Researcher: The target is the ATP-dependent Clp protease adapter protein ClpS from an unclassified Rhizobium: MSDNDVVLKPKTKIKPKLEKPKLYKVMLFNDDYTPREFVTMVLKAVFKMSEGAGYRIMLTAHKMGSSVVVVCTKDIAETKVKEAMDYAKEAGFPLMLTAEPEE

The starting antibody Fv, numbered sequentially along each chain, is: VH: EVQLQQSGAELVRPGASVKLSCTTSGFTFTPDAIHWVKQRPEQGLEWIGRLRIYDGDTKYDPKFQGKATITVDTSSNTAYLHLSSLTSEDTAVYYCDGEYYFSGTTYWGPGTSVTVSS VL: DIVMTQSPSSLTVTTGEKVTMTCKSSQSGDYKIIIFNELTWYQQKPGQSPKLLIYWASTRHSGVPDRFTGSGSGTDFTLSISGVQAEDLAVYYCQNSYIEPLTFGAGTKLELK

The predicted pose of the binder on its target:
């Protein structure tokens, strides 16, 4: 992805005394079984997305095989991935998300 | 061609209610959602909420909970904004705007002026 | 709620100049960093309803001239107008299209001398 996908601090050469938090991409993957309305509902419920934004992320995953959902810190990414996948498991769908290091 | 048409100007007294309408016309495409936006005189835009056309689901900005209610009559392709317990703070132009999820585009109505005057 | 902060509040320029205005989104507590590219720009000319100018941060709506360029990602977004023309007199609003409520910035008013 281009610079448009990541906002956080660039690699810094300034004398840092504190480590910067590592960023993680939450990725959504296409599958043939999870209904599009369910994917959009999960994005709204777990990631607090607007209907339009959730719809477009779902469509991107459908067309491209995967889509970035958000970029955030590791703890938030892993928590949100678990929440989303627990939702899908309860509903009986094989929806897959991951939290991957950005880079 | 999608055309959004809005009801005419309203002059109402404080404490009253008003129901504004937004009709899509044309025969090609219906928007996926209708949004309502408030603009007070010479001020910026405030998102009130939206209604999904296909199932009627609504979402509101918390500032408008209890003030605004969005409904739809699918037989006439008309969305409504109901505003209750009107005060002078409700004097504004109210726009509807149609969102198309696939393209990410929106199309705005011409606005309806509401004046709340004692 | 996501707060959209636009700057400057107004600009006065002459025709042919390049104009740049910014829109910054606040971060939510749960999402400490990045609002992905769901940012919309509108143009509202005097006496008219707003019109879609740019969506997805950088995609020009059909019929919008090449002189309008949207850029940015995450929390920082920019609208540029290269070679401003008389018909560009308007207020420009950004909107968070990402997380409901879909809040607007306060607007940047473009005035021409």
């Amino acid at each position: 992805m281009s610079d448009n996908d990541v906002v956080l601090k660039p690699k810094t050469k300034i004398k840092p005394k504190l480590e910067k938090p590592k960023l993680y991409k939450v990725m959504l993957f296409n599958d043939d079984y999870t209904p599009r309305e369910f994917v959009t509902m999960v994005l709204k419920a777990v990631f607090k997305m607007s209907e339009g934004a959730g719809y477009r992320i779902m469509l991107t995953a459908h067309k491209m095989g995967s889509s970035v959902v958000v970029v955030c810190t590791k703890d938030i990414a892993e928590t949100k991935v678990k929440e989303a996948m627990d939702y899908a498991k309860e509903a009986g769908f094989p929806l897959m998300l991951t939290a991957e290091p950005e880079e | 061609e999608v055309q959004l048409q809005q009801s005419g100007a309203e002059l109402v007294r404080p404490g009253a209610s008003v129901k504004l309408s937004c009709t899509t016309s044309g025969f090609t495409f219906t928007p996926d959602a209708i949004h309502w936006v408030k603009q007070r005189p010479e001020q910026g835009l405030e998102w009130i909420g939206r209604l999904r056309i296909y199932d009627g689901d609504t979402k509101y900005d918390p500032k408008f909970q209890g003030k605004a209610t969005i409904t739809v009559d699918t037989s006439s392709n008309t969305a409504y904004l109901h505003l209750s317990s009107l005060t002078s703070e409700d004097t504004a132009v109210y726009y509807c705007d149609g969102e198309y999820y696939f393209s990410g585009t929106t199309y705005w109505g011409p606005g309806t002026s509401v004046t709340v005057s004692s | 709620d996501i707060v959209m902060t636009q700057s400057p509040s107004s600009l006065t320029v002459t025709t042919g100049e390049k104009v740049t205005m910014t829109c910054k989104s606040s971060q939510s507590g749960d999402y400490k960093i990045i609002i992905f590219n769901e940012l919309t720009w509108y143009q509202q000319k005097p006496g008219q309803s707003p019109k879609l100018l740019i969506y997805w941060a950088s995609t020009r709506h059909s019929g919008v001239p090449d002189r309008f360029t949207g850029s940015g990602s995450g929390t920082d977004f920019t609208l540029s107008i290269s070679g401003v023309q008389a018909e560009d007199l308007a207020v420009y609003y950004c909107q968070n299209s990402y997380i409901e409520p879909l809040t607007f910035g306060a607007g940047t008013k473009l005035e021409l001398k």

Modeller: None of these binders has been made or assayed; structures and binding effects alike are predictions.

Researcher: The first round pairs heavy-chain Y101W with light-chain F36L. What happens?

Modeller: Heavy-chain Tyr101 lies against target Glu51, Gly52 and Tyr55, with a backbone hydrogen bond to Arg56, while light-chain Phe36 grazes target Val69. The pair is predicted to weaken binding, so the starting design remains the incumbent. No reliable pose emerges, and neither mutation can be singled out.

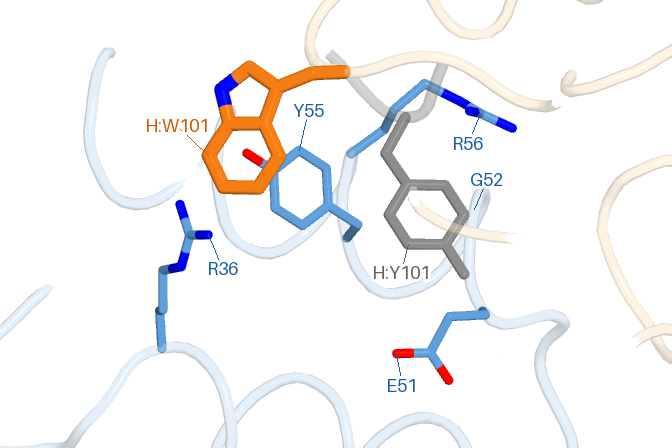
Heavy-chain Y101W is overlaid on the earlier pose near target Glu51, Tyr55 and Arg56, with the old side chain gray, the new one orange and target residues blue. Each close-up shows one of several predicted models, with close polar atoms joined by dashes; a bond that most other predictions lack is treated as absent in the text.

Researcher: What about light-chain I34F alone?

Modeller: This CDR-L1 isoleucine rests on target Val71. The variant is a poorer predicted binder and is dropped. Its placement is uncertain, so a ring fitting badly there is only a guess.

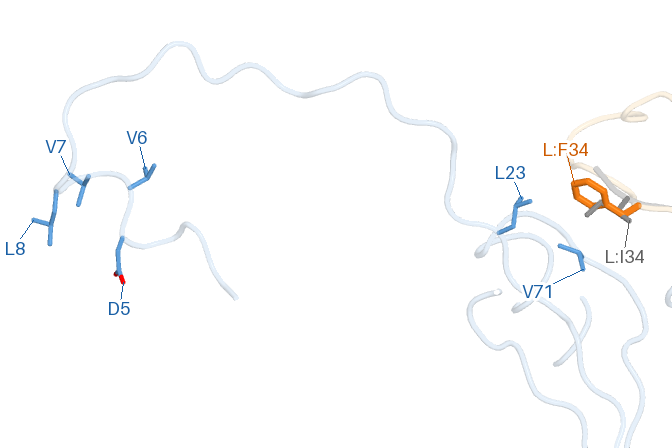
Light-chain I34F is shown with target Leu23 and Val71.

Researcher: How does light-chain K32I+Y98F fare?

Modeller: Light-chain Lys32 contacts target Ile76. Light-chain Tyr98, in CDR-L3, sits against target Met49 and Val70 and hydrogen-bonds to the backbones of Ser50 and Val69. These mutations are predicted to strengthen binding, and both carry forward. The phenylalanine loses the bond to target Val69, keeps the Ser50 bond and adds Ala53, while the isoleucine brushes target Val71 and Cys72. Less polar side chains may suit this largely nonpolar surface, though the credit cannot be divided.

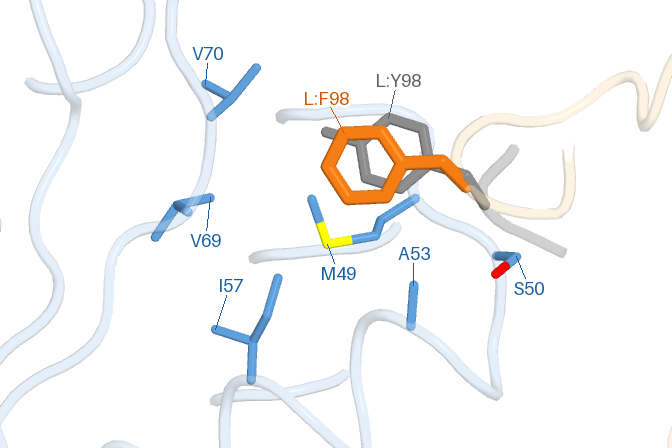
Light-chain Y98F is shown among target Met49, Ala53, Val69 and Val70.

Researcher: And heavy-chain Y101F?

Modeller: In the incumbent, this CDR-H3 tyrosine touches target Glu51 and Gly52. Removing its hydroxyl gives a better predicted binder, which takes over. The ring also reaches target Tyr55, and the backbone bonds to Arg56, as in the starting design. Elsewhere, heavy-chain Arg50 meets target Glu51 and light-chain Ile32 meets target Pro21. The plain ring probably settles more easily against the helix.

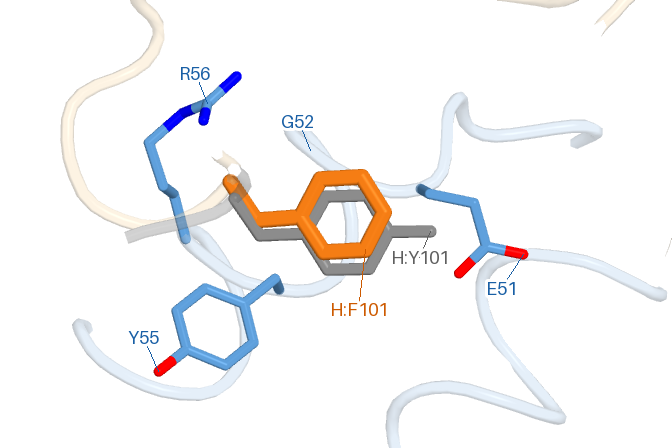
Heavy-chain Y101F appears beside target Glu51, Gly52, Tyr55 and Arg56.

Researcher: What comes of light-chain I32L+I34L+E38I+S97D?

Modeller: Light-chain Ile32 touches target Pro21, and light-chain Ile34 touches target Leu23 and Val71, pairing backbones with the latter. Light-chain Glu38 contacts target Ala53 and forms a salt bridge with Arg56, while light-chain Ser97 bonds through its backbone to target Ser50. By the model, the variant is much less likely to bind, and it is discarded. Losing the salt bridge could contribute, but there is no dependable pose to consult.

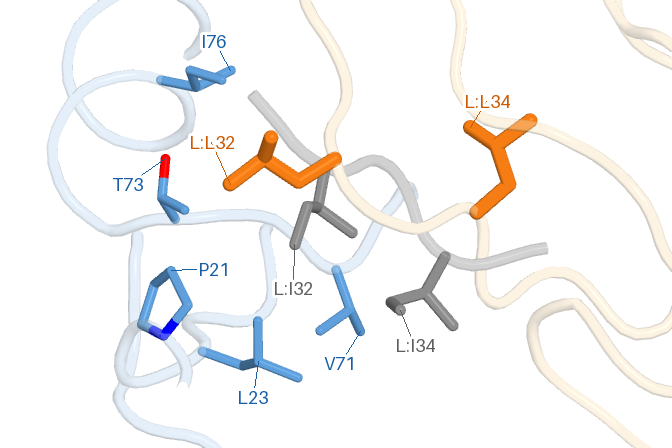
Light-chain I32L+I34L is drawn with target Pro21, Leu23 and Val71.

Researcher: What about heavy-chain F102W with light-chain F36S?

Modeller: Heavy-chain Phe102 leans on target Tyr55 and Leu59, and light-chain Phe36 now covers target Val68, Val70 and Val71. The combination is predicted to strengthen binding and becomes the incumbent. Yet the tryptophan only skims target Tyr55, and the serine has no lasting contact. Light-chain Leu102 picks up target Ser50, but the contacts do not really explain the gain.

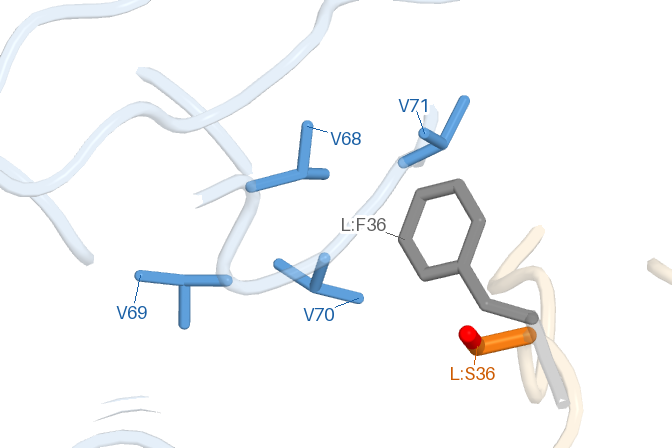
Light-chain F36S is shown near target Val68, Val70 and Val71.

Researcher: Next is heavy-chain R52P with light-chain E38Y+E100R+L102E.

Modeller: Heavy-chain Arg52, in CDR-H2, forms a salt bridge with target Glu51 near Lys44, and light-chain Glu38 forms one with target Arg56. Light-chain Glu100 and Leu102 both touch target Ser50, and the glutamate also pairs backbones with target Lys48. This is a far poorer predicted binder, so the incumbent stays. No trustworthy pose results, though removing both salt bridges is a plausible cost.

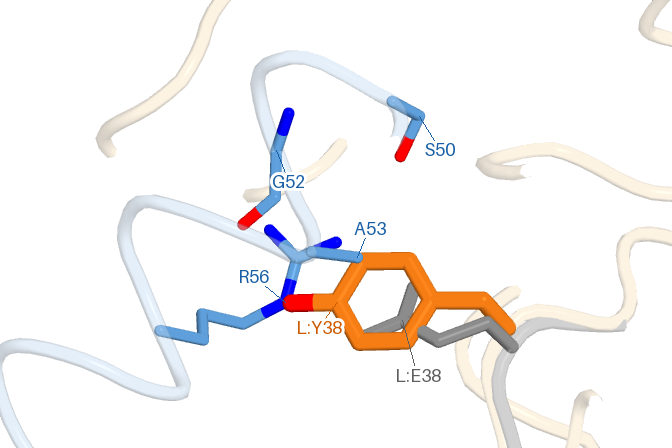
Light-chain E38Y is overlaid on the earlier pose beside target Ala53 and Arg56.

Researcher: What does light-chain I33W+I34Y do?

Modeller: Light-chain Ile33 contacts target Cys72, while light-chain Ile34 holds target Leu23 and Val71. The pair is predicted to weaken binding sharply and is not kept. The tryptophan spreads over target Val70, Cys72, Ile76 and Lys80, and the tyrosine retains the old contacts, so lost contacts are not the explanation. As with light-chain I34F, rings may be awkward along this strand.

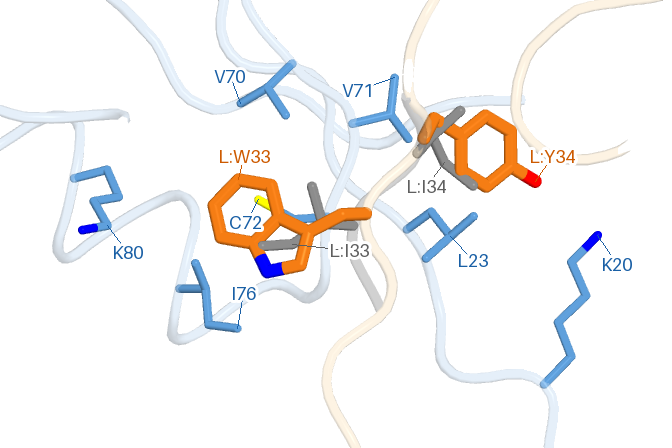
Light-chain I33W+I34Y appears with target Leu23, Val70, Val71, Cys72 and Ile76.

Researcher: And light-chain E38M by itself?

Modeller: The glutamate sits on target Ala53 and pairs with the charge of Arg56. With methionine, the design is much less likely to bind, by the model, and glutamate stays. Methionine touches both target residues but cannot form the salt bridge, and heavy-chain Phe101 loses its backbone bond to target Arg56. The negative charge seems to matter, consistent with the rounds that put isoleucine or tyrosine here.

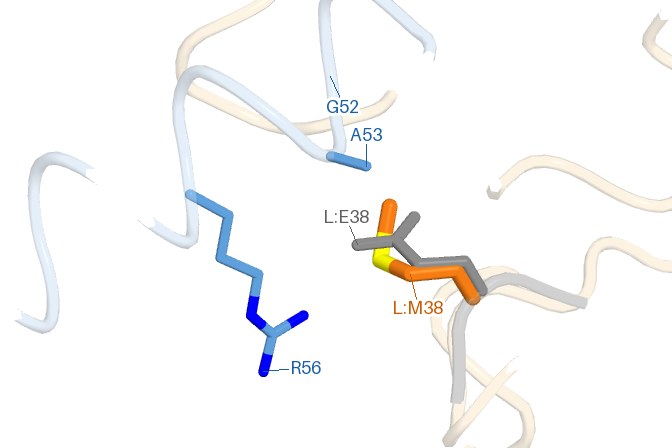
Light-chain E38M is shown beside target Gly52, Ala53 and Arg56.

Researcher: How about light-chain F98Q?

Modeller: The ring nestles among target Met49, Ala53 and Val70, with its backbone bonded to Ser50. Glutamine makes a far poorer predicted binder and is rejected. It keeps target Met49 and Ser50 and bonds to the Val69 backbone, but gives up Ala53 and Val70. Light-chain Ile99 gains target Met49, while light-chain Tyr31 loses target Ile76. An extra hydrogen bond apparently cannot replace the ring's nonpolar packing.

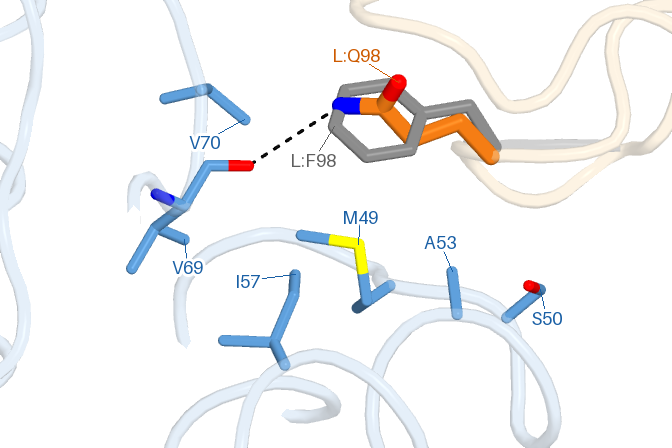
Light-chain F98Q is drawn among target Met49, Ala53, Val69 and Val70.

Researcher: What follows from heavy-chain A33Q+D57E with light-chain I33L+S97R?

Modeller: Heavy-chain Ala33 has no consistent contact, and heavy-chain Asp57 lies near the like charge of target Glu51. Light-chain Ile33 touches target Cys72, and light-chain Ser97 bonds to target Ser50. Together the mutations are predicted to strengthen binding, and all enter the incumbent. Heavy-chain Glu57 reaches a salt bridge with target Lys44 while remaining near Glu51, which heavy-chain Gln33 grazes. Light-chain Leu33 shifts to target Val70, light-chain Arg97 keeps the backbone bond, and light-chain Ile99 gains target Met49. The new bridge may help, but heavy-chain Arg50 loses one with target Glu51, and no mutation is isolated.

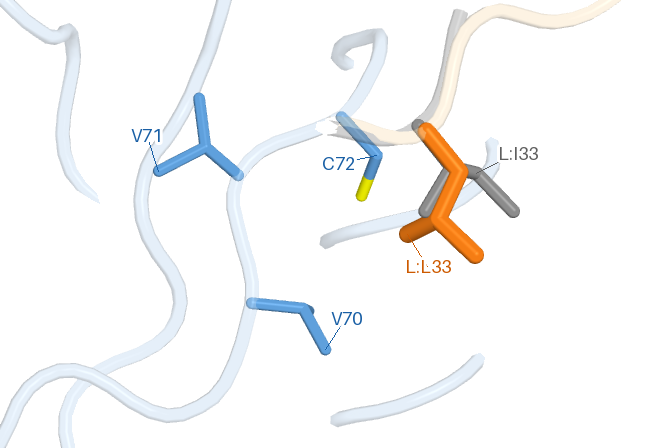
Light-chain I33L is shown along target Val70, Val71 and Cys72.

Researcher: And heavy-chain W102Y with light-chain L102E?

Modeller: The tryptophan now rests on target Leu59, and the leucine just reaches target Ser50. Predicted binding is essentially unchanged, so the incumbent holds. The tyrosine contacts target Tyr55 and Leu59, the glutamate target Ser50, and heavy-chain Gln33 target Glu51. However, light-chain Ile32 loses a backbone bond with target Thr73, and light-chain Leu33 leaves target Val70. The gains and losses may cancel.

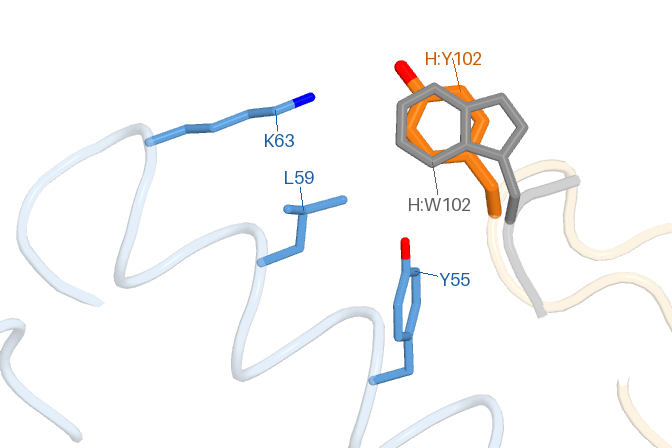
Heavy-chain W102Y appears near target Tyr55, Leu59 and Lys63.

Researcher: What about heavy-chain R52H+F101N with light-chain I34Y+F98M?

Modeller: Heavy-chain Arg52 bridges to target Glu51, and heavy-chain Phe101 covers target Glu51, Gly52 and Tyr55. Light-chain Ile34 holds target Val71, and light-chain Phe98 target Met49, Ala53 and Val70. The model makes this variant far less likely to bind, and it is set aside. Histidine lacks the salt bridge, asparagine loses target Tyr55 and methionine loses target Val70, although tyrosine adds target Leu23. The bond to target Thr73 also goes. Several of these losses could contribute.

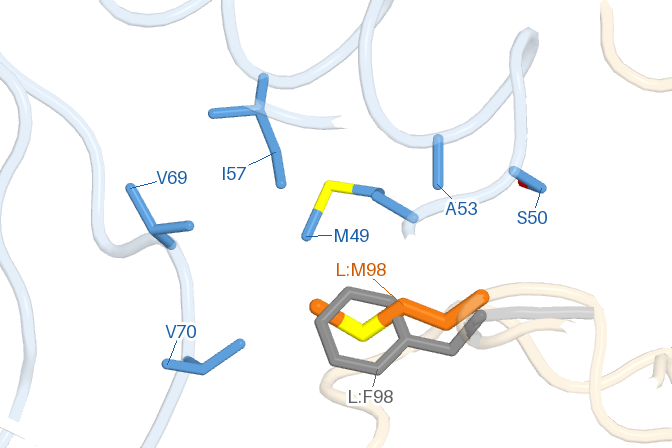
Light-chain F98M is shown with target Met49, Ala53 and Val70.

Researcher: How does light-chain E100F fare?

Modeller: This CDR-L3 glutamate touches target Ser50 and pairs backbones with Lys48. The mutation is predicted to weaken binding greatly and is dropped. Phenylalanine keeps those contacts and adds target Lys44 and Met49, and heavy-chain Arg50 regains its salt bridge. But heavy-chain Phe101 loses target Tyr55, light-chain Ile32 its bond to target Thr73, and light-chain Ile99 target Met49. The ring may displace other loops, or an acid may better suit the nearby lysines.

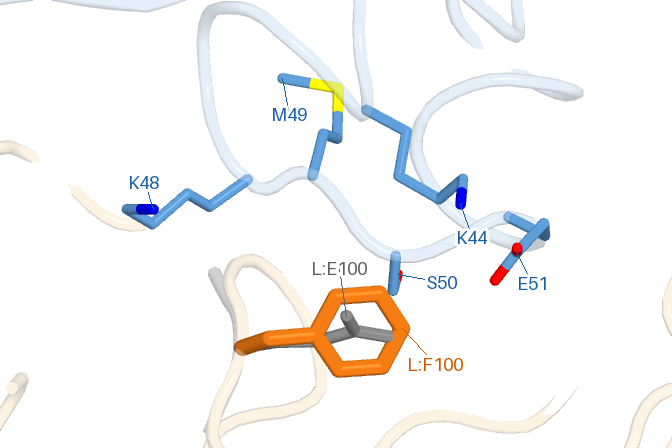
Light-chain E100F is drawn beside target Lys44, Lys48, Met49 and Ser50.

Researcher: What happens with light-chain Y31R+F98L?

Modeller: The tyrosine lies on target Ile76, and the phenylalanine on target Met49, Ala53 and Val70. The result is a much poorer predicted binder, leaving the incumbent in place. Arginine still reaches target Ile76, but leucine loses target Ala53 and Val70, and the bond to target Thr73 disappears. Being nonpolar may not suffice at light-chain position 98, though the arginine could share the blame.

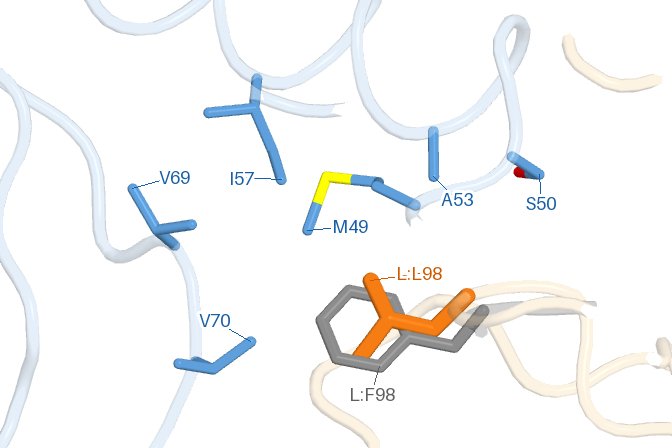
Light-chain F98L appears among target Met49, Ala53 and Val70.

Researcher: And heavy-chain W102V with light-chain F98N?

Modeller: The tryptophan contacts target Leu59, and the phenylalanine the same nonpolar patch. This pair is predicted to weaken binding and is not adopted. Valine touches target Tyr55 instead, asparagine retains only the backbone bond with target Ser50, and the bond to target Thr73 is lost. Reduced packing probably hurts, but the contacts do not explain why the penalty is smaller than for light-chain F98Q.

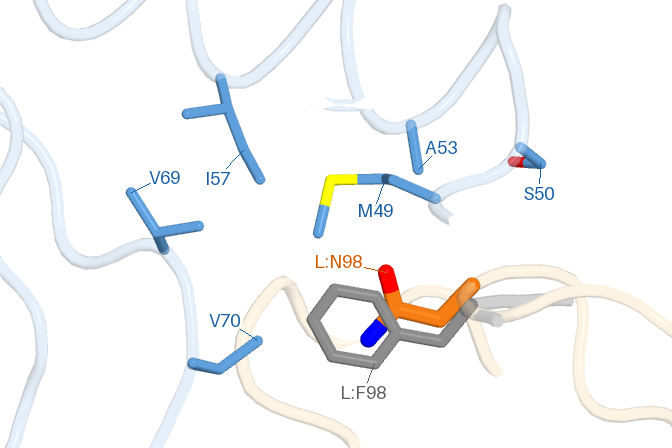
Light-chain F98N is shown near target Met49, Ser50, Ala53 and Val70.

Researcher: Which design is best overall?

Modeller: The incumbent, with heavy-chain A33Q+D57E+Y101F+F102W and light-chain K32I+I33L+F36S+S97R+Y98F, is a far better predicted binder than the start and has a confidently modelled interface: VH: EVQLQQSGAELVRPGASVKLSCTTSGFTFTPDQIHWVKQRPEQGLEWIGRLRIYDGETKYDPKFQGKATITVDTSSNTAYLHLSSLTSEDTAVYYCDGEYFWSGTTYWGPGTSVTVSS VL: DIVMTQSPSSLTVTTGEKVTMTCKSSQSGDYILIISNELTWYQQKPGQSPKLLIYWASTRHSGVPDRFTGSGSGTDFTLSISGVQAEDLAVYYCQNRFIEPLTFGAGTKLELK

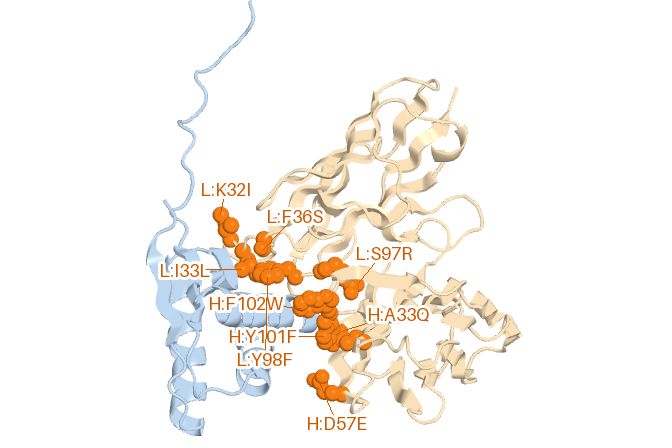
The whole final complex shows the target in pale blue and the binder in pale orange, with side chains that differ from the start as orange spheres.

Researcher: What does this target want from a binder?

Modeller: The predictions favor phenylalanine at light-chain position 98, against target Met49, Ala53 and Val70, and at heavy-chain position 101, against target Glu51, Gly52 and Tyr55. They favor aliphatic residues at light-chain positions 32 to 34, where the backbone pairs with target Val71 and Thr73, while the CDR-L3 backbone bonds to target Lys48 and Ser50.

They also favor matched charges, most clearly light-chain Glu38 with target Arg56. Heavy-chain Arg52 with target Glu51 and heavy-chain Glu57 with target Lys44 have support only from combined mutations. Heavy-chain position 102 appears to accept different aromatics.

The changes to avoid, by the model, are removing the charge of light-chain Glu38, taking the ring from light-chain Phe98, and putting rings at light-chain positions 34 or 100, even when they touch more of the target.